Scientist: The target is a Streptomyces sensor histidine kinase, possibly a single domain of it: QGADLAAEAADELRAAVVELRPAALDEDGLVATLRTQIQVLDRAHTARVTLAARGVRALPAAQEEALLRVAQEALHNALRHSGAACVDVTLEKHERHGGAVLRVTDDGKGFDPAIVRRAGRHLGLVSMRDRAGGVGGRLTVTSEPGQGTVIEMEVPGG

The starting nanobody, numbered sequentially along its chain, is: QVQLQESGGGLVQPGGSLRLSCAASGFTFSLQTVGWFRQAPGKEREFVAASTTSGASTNYADSVKGRFTISTDNAKNTVYLQMNSLNSGDTAVYYCAAGGLSLSLFRRPLAVRYWGQGTQVTVSS

Here is the predicted structure of the unmutated complex.
């Protein structure tokens, strides 16, 4: 029962936020918005969901929105599809550029990216890559059966 | 830029001890997890030990529990691995590793963000 409720909450969050830019992003900024959503997900799921954000400066609005949408999709994949016990989200200043790096890491079942790439729309990977590319960023997916998944998105900053 | 530089490896007899050090630069040490992996010839890189930078939580591979101790010195941005009661199964290149939030995730090499270059430990009977 708890797992069904948590899965429904993750699906509802994904559906609600994909269509519109959240007002919270404009009012509170990217880090605060992520913190609030992750706190909700952490309470709603048996998996532990955590956030660390460090050194991130204000980014162009389009980059902030793309980062948020990719984080939401990656969290949905981790909580709905992976069977993960832990999901960590980090948002940090890029070491070599003025931009930022988002990473979403889970300890779930993982997948073979070559097989999933052939299958198309599973896990929202195409959508996430398009969002990253649309703001001059880059998306990297690292996954291996039995090892979990890392979704990483870089943006160049302003 | 973040760099991790290991030292302290070498040749040791079975039953002996070594202490590995890893100096971090680029000031990412306040990140939540640091630790050690090792890779024997012909094998995959495997988890050895991890710690939060505060030292409050640690995690060890079963094969090293009771023999190895991880510790940190935040003033020096350094993580250590004290290895006691060494045996031939401990022969490997030892890699310092950093990144991530959770000790459980850190057990997976794909979750590591920063790797050192490695230091060789050889236990010769």
């Amino acid at each position: 029962q708890g797992a069904d409720l948590a899965a429904e909450a993750a699906d509802e969050l994904r559906a609600a936020v994909v269509e519109l830019r959240p007002a919270a992003l404009d009012e509170d900024g990217l880090v605060a918005t992520l913190r609030t959503q992750i706190q909700v997900l952490d309470r709603a799921h048996t998996a532990r969901v955590t956030l660390a954000a460090r050194g991130v400066r204000a980014l162009p609005a389009a980059q902030e929105e793309a980062l948020l949408r990719v984080a939401q999709e990656a969290l949905h994949n981790a909580l709905r599809h992976s069977g993960a016990a832990c999901v960590d989200v980090t948002l940090e200043k890029h070491e070599r550029h003025g931009g930022a790096v988002l990473r979403v890491t889970d300890d779930g079942k993982g997948f073979d990216p070559a097989i999933v790439r052939r299958a198309g729309r599973h896990l929202g990977l195409v959508s996430m890559r398009d969002r990253a590319g649309g703001v001059g960023g880059r998306l990297t997916v690292t996954s291996e059966p039995g090892q979990g998944t890392v979704i990483e998105m870089e943006v160049p900053g302003g | 830029q973040v760099q991790l530089q290991e030292s302290g490896g070498g040749l040791v007899q079975p039953g002996g001890s070594l202490r590995l050090s890893c100096a971090a630069s680029g000031f990412t040490f306040s990140l939540q997890t640091v630790g050690w992996f090792r890779q024997a010839p012909g094998k995959e890189r495997e988890f050895v030990a991890a710690s939060t930078t505060s030292g409050a939580s640690t995690n060890y591979a079963d094969s090293v529990k009771g023999r190895f101790t991880i510790s940190t010195d935040n003033a020096k941005n350094t993580v250590y691995l004290q290895m006691n009661s060494l045996n031939s199964g401990d022969t490997a290149v030892y890699y310092c590793a950093a990144g991530g939030l959770s000790l459980s995730l850190f057990r997976r090499p794909l979750a590591v963000r920063y790797w050192g270059q490695g230091t060789q430990v050889t236990v010769s009977s």

Colleague: All structures and binding outcomes here are predictions, with no measurements behind them.

Scientist: Would T28S with A111G likely compromise the binder's hold on the target?

Colleague: Unlikely; the hold probably tightens, and both swaps carry forward. In CDR1, Thr28 has no steady contact, whereas Ser28 hydrogen-bonds to target Glu92. In CDR3, Gly111 gives up alanine's glancing contact with target Arg103 and Thr105. Binder Phe29 also settles against target Ala52, Ala53 and Arg54. Better seating of CDR1 may explain the gain, but neither swap can be credited alone.

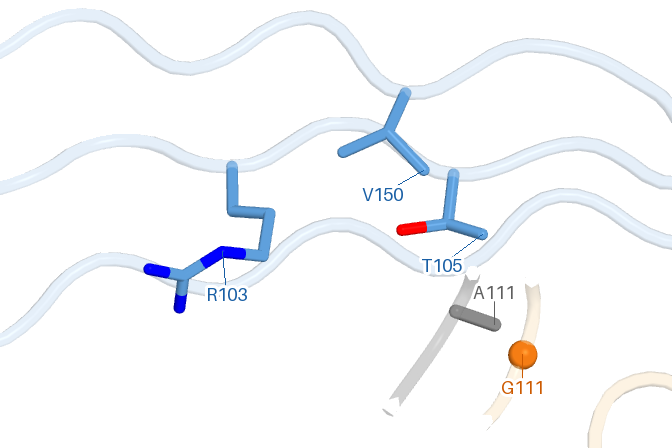
A111G is shown with the old side chain gray, the new one orange, and target Arg103, Thr105 and Val150 blue. Throughout, dashed lines are the polar contacts of just the one model drawn; the text counts only contacts that most of the models share.

Scientist: Does the S30A, L110Y design bind less or more avidly than the best design so far?

Colleague: Far less avidly, by prediction, so both swaps are dropped. Ser30 rests on target Thr90 and hydrogen-bonds to Glu92, while Leu110 lies against target Thr142 and Gln147 through Val150. Alanine cannot make that side-chain bond, and tyrosine may be too bulky, but this design has no reliable pose to check.

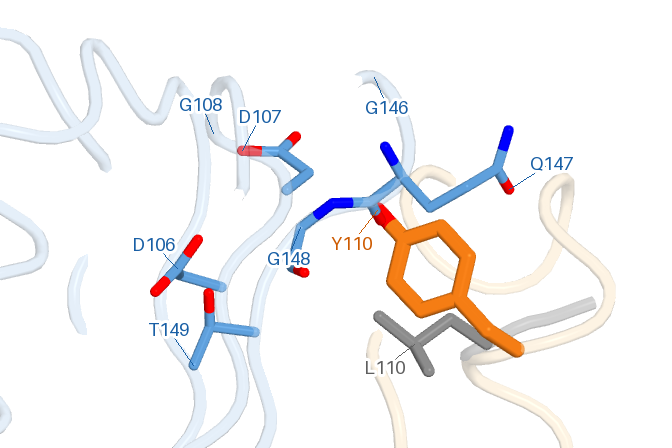
L110Y is overlaid on the earlier design's pose, near target Asp107, Gln147 and Thr149.

Scientist: What would you expect from L101V with R108D?

Colleague: Expect much weaker binding. In CDR3, Leu101 covers target Thr50, Ala52, Asp88 and Thr90, and Arg108 lies against target Asp107 and bonds to the Gln147 backbone. The new contacts are uncertain, but valine may reach too little of the strand surface, and Asp107 may repel aspartate.

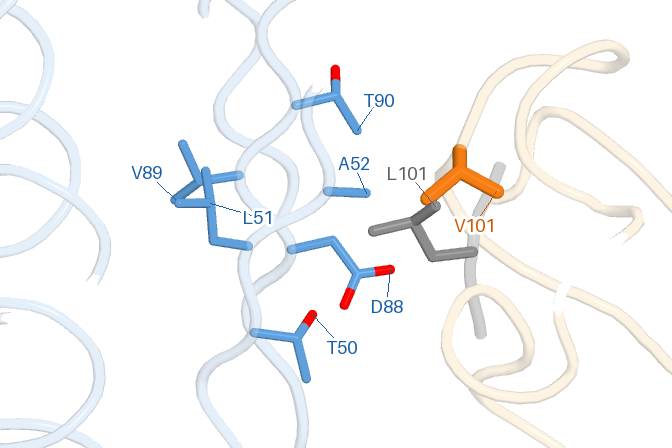
L101V is shown with target Thr50, Ala52, Asp88 and Thr90.

Scientist: Would L101V with L105N help or hurt the interaction?

Colleague: Hurt badly, the prediction says, leaving no dependable binding geometry. Binder Leu105, also in CDR3, sits against target Cys86, Asp88, Thr105, Asp106 and Asp107. Shortening one leucine and making the other polar plausibly weakens two packing sites at once.

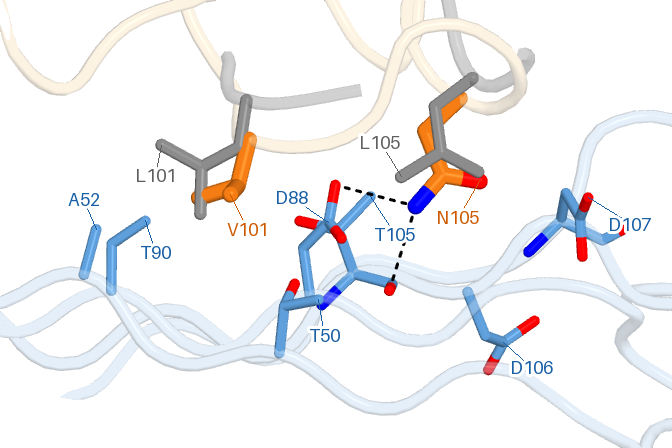
L105N and L101V appear with target Ala52, Asp88, Thr105 and Asp107.

Scientist: Would F29R, L105R and P109K likely loosen the binder's hold?

Colleague: Yes, probably severely. Pro109 only grazes target Gln147, but Phe29 and Leu105 each lie against several target residues. Despite the nearby acids, those two sites may need hydrophobic bulk more than positive charge. That is an inference, since this design cannot be placed with confidence.

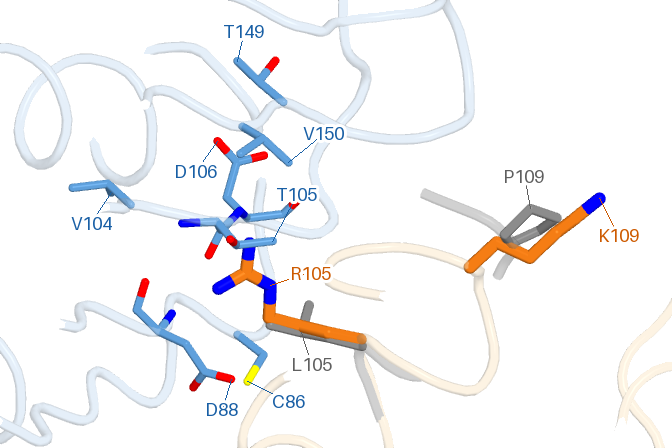
L105R and P109K are overlaid on the earlier pose, near target Cys86, Asp88, Thr105 and Val150.

Scientist: Is binding more or less avid with S30R, S102R and L105Y?

Colleague: Much less avid, as modelled, with no clear pose. Ser102 in CDR3 bonds to target Asp88 through both backbone and side chain, and Ser30 bonds to target Glu92. Arginines may not fit where these small residues sit, and tyrosine may crowd the site Leu105 fills.

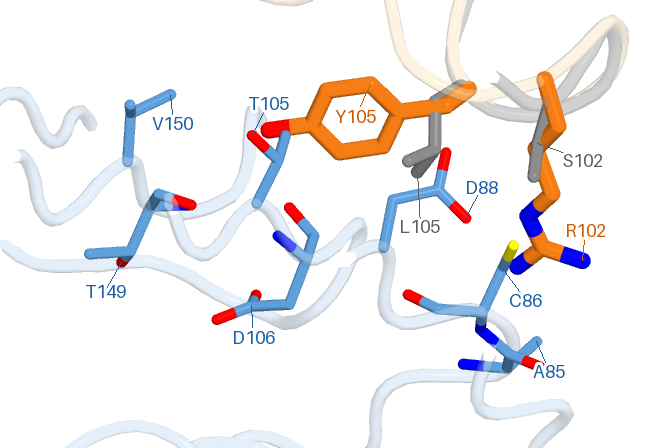
L105Y and S102R are overlaid on the earlier pose, beside target Cys86, Asp88 and Thr105.

Scientist: What would you expect if S28T, F29Y and L105I were applied?

Colleague: Expect stronger binding; this becomes the best design so far. Tyr29 keeps phenylalanine's contacts and adds hydrogen bonds to the backbone of target Arg54 and Leu91. Ile105 keeps leucine's contacts and adds target Val87. The restored Thr28 bonds to target Glu92, so that bond does not require serine. Elsewhere, binder Ser104 gains a bond to target Asp107, Ser102 touches Cys86, and Leu110 touches Ser143. Adding bonds without sacrificing packing seems to pay, though each swap's share is unknown.

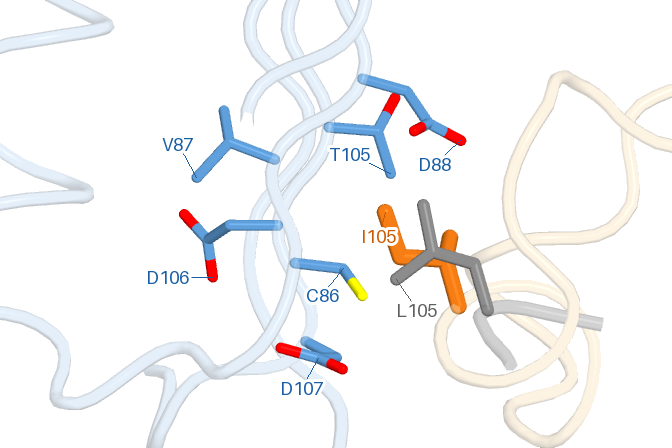
L105I is shown with target Cys86, Val87, Asp88 and Thr105 through Asp107.

Scientist: Would Y29I with S102K help or hurt?

Colleague: They are predicted to hurt greatly, so neither stays. Isoleucine lacks the ring and hydroxyl that let Tyr29 both pack and bond. Lysine could pair with target Asp88 in principle, but may be too long to replace serine's close hydrogen bond. Where either ends up is unresolved.

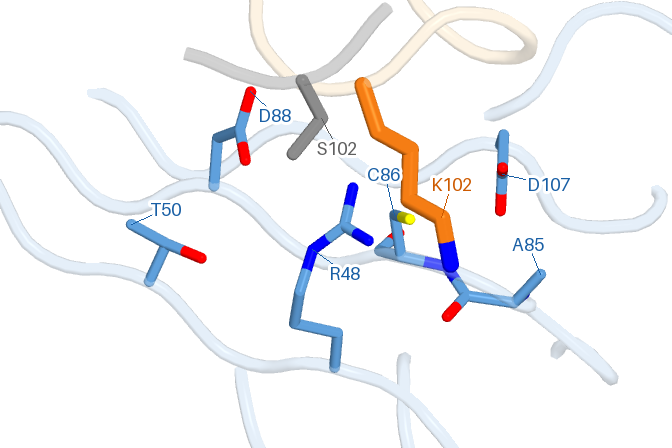
S102K is overlaid on the earlier pose, near target Arg48, Cys86 and Asp88.

Scientist: Would L110R with R113L likely compromise the hold?

Colleague: Yes, likely by a wide margin. Leu110 spreads across target Thr142, Ser143 and Gln147 through Val150. Arg113, in CDR3, forms a salt bridge with target Glu92 while lying against the similarly charged Arg103. Leucine there would remove that repulsion but also the bridge, and Arg110 may pack poorly. No trustworthy pose emerges to distinguish these possibilities.

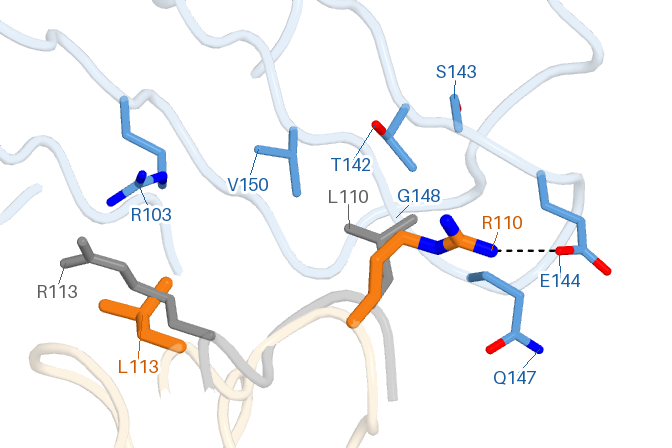
L110R and R113L appear with target Arg103, Thr142, Glu144 and Gln147.

Scientist: Does the L101T, R108K design bind less or more avidly than the best design so far?

Colleague: Far less avidly, in the prediction. Thr101 keeps the backbone bond to target Asp88 but trades leucine's broad packing for hydrogen bonds to Thr50 and Asp88. Lys108 retains contact with target Gly146 and Gln147 but loses Asp107. Binder Ser102 loses its Cys86 contact and side-chain bond to Asp88, although Tyr114 gains a bond to target Glu95. The new bonds apparently cannot repay the lost packing.

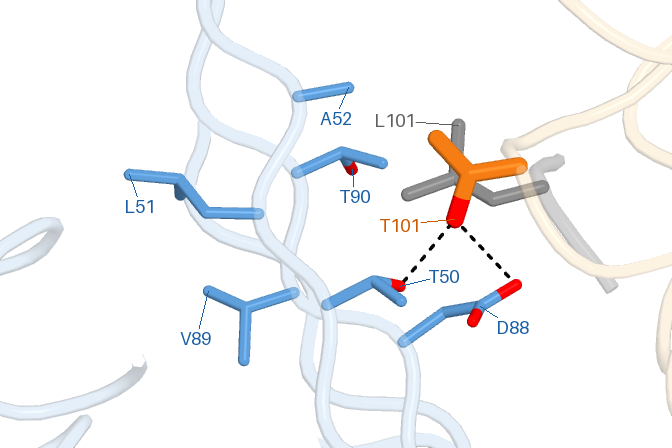
L101T is shown with target Thr50, Leu51, Ala52, Asp88 and Thr90.

Scientist: What should I expect from Y29L, L101R and R108Q?

Colleague: Much weaker binding, probably, and the binder finds no convincing placement. Leucine cannot make Tyr29's side-chain bonds, arginine brings bulk and charge to Leu101's packing site, and glutamine removes a positive charge beside target Asp107. Any of these could contribute.

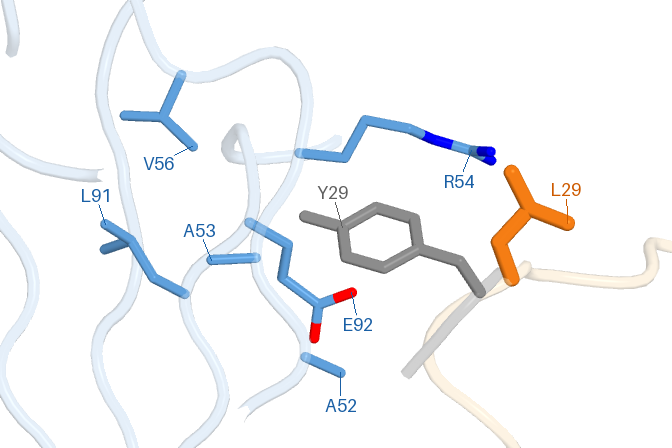
Y29L is overlaid on the earlier pose, beside target Ala52, Arg54, Leu91 and Glu92.

Scientist: Would R108K with P109R help or hurt?

Colleague: Help, according to the prediction, and both carry forward. Where proline only brushes target Gln147, Arg109 bonds to it through its own backbone and forms a salt bridge with target Glu144. Lys108 loses arginine's bond to the target Asp107 backbone, but keeps the Gly146 bond and still lies against Asp107 and Gln147. Binder Leu110 exchanges target Thr149 and Val150 for Glu144. The new bridge is a plausible source of the gain. Lysine's presence here also points to L101T as the earlier problem, unless Arg109 is compensating.

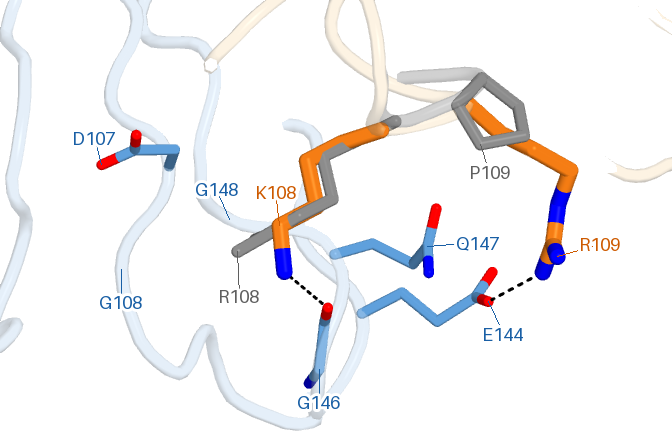
R108K and P109R appear with target Asp107, Glu144, Gly146 and Gln147.

Scientist: Would S30D, A56G and G100E likely weaken the binder's grip?

Colleague: Yes, probably sharply, so none is kept. Ser30 bonds to target Glu92 and Gly100 in CDR3 skims target Asp88, so both new acids risk repulsion, though the resulting geometry is uncertain. Ala56, in CDR2, has no steady contact to explain any effect of its own.

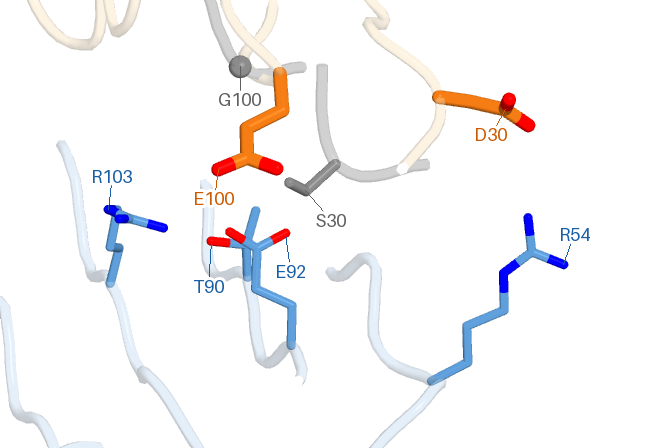
S30D and G100E are overlaid on the earlier pose, near target Arg54, Thr90, Glu92 and Arg103.

Scientist: Is binding less or more avid with L101V and K108I?

Colleague: Far less avid, as computed. Val101 touches only target Asp88 and Thr105, losing leucine's reach across the strands and its backbone bond. Ile108 still meets target Asp107 but loses Gly146 and Gln147. The binder shifts: Arg113 gains a salt bridge with target Glu95, while Tyr29 loses Ala52, Ala53 and its bond to Arg54. Changes in CDR3 thus seem able to unseat CDR1.

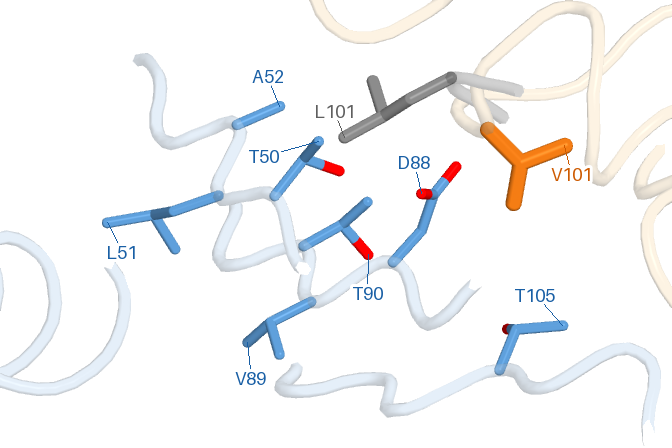
L101V is shown with target Thr50, Ala52, Asp88, Thr90 and Thr105.

Scientist: What would you expect from Y29F, S102D and I105V?

Colleague: Expect much weaker binding, with no well-defined pose. Phenylalanine lacks Tyr29's bonding hydroxyl, and valine offers less packing surface than Ile105. Ser102 bonds to target Arg48 and Asp88; aspartate might suit the first but repel the second. Since earlier designs dock with Phe29, that swap alone seems an insufficient explanation.

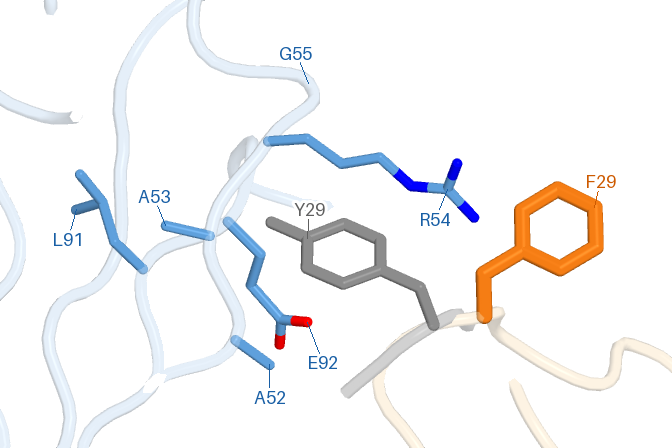
Y29F is overlaid on the earlier pose, beside target Ala53, Arg54, Leu91 and Glu92.

Scientist: Which design is best overall?

Colleague: The one carrying F29Y, L105I, R108K, P109R and A111G, predicted to bind far better than the start, with a confidently modelled interface: QVQLQESGGGLVQPGGSLRLSCAASGFTYSLQTVGWFRQAPGKEREFVAASTTSGASTNYADSVKGRFTISTDNAKNTVYLQMNSLNSGDTAVYYCAAGGLSLSIFRKRLGVRYWGQGTQVTVSS

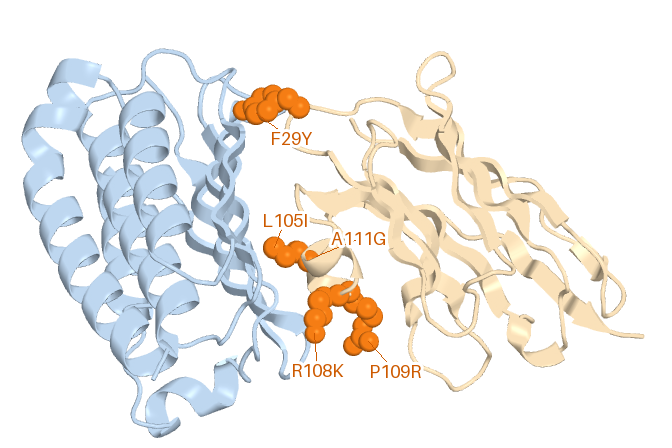
The whole final complex shows the target pale blue, the binder pale orange, and side chains that differ from the start as orange spheres.

Scientist: What does this target want from a binder?

Colleague: The predictions favor hydrophobic packing on its strands, surrounded by close polar contacts. In CDR3, that means leucine at 101, isoleucine or leucine at 105, and small serines at 102 and 104 bonding to target Asp88 and Asp107. In CDR1, Tyr29 supplies a ring and bonds to the target backbone, while Thr28 and Ser30 offer hydroxyls to target Glu92. Positive side chains suit binder positions 108, 109 and 113, beside target Asp107, Glu144 and Glu92. Leu110 adds packing, and Tyr114 bonds to target Glu95.

The predictions disfavor designs that shorten Leu101 or make it polar, remove the ring at 29, put polar or bulky residues at 105 or 110, or place charges at 30, 100 or 102. Because the swaps come in combinations, each single-position preference remains an inference.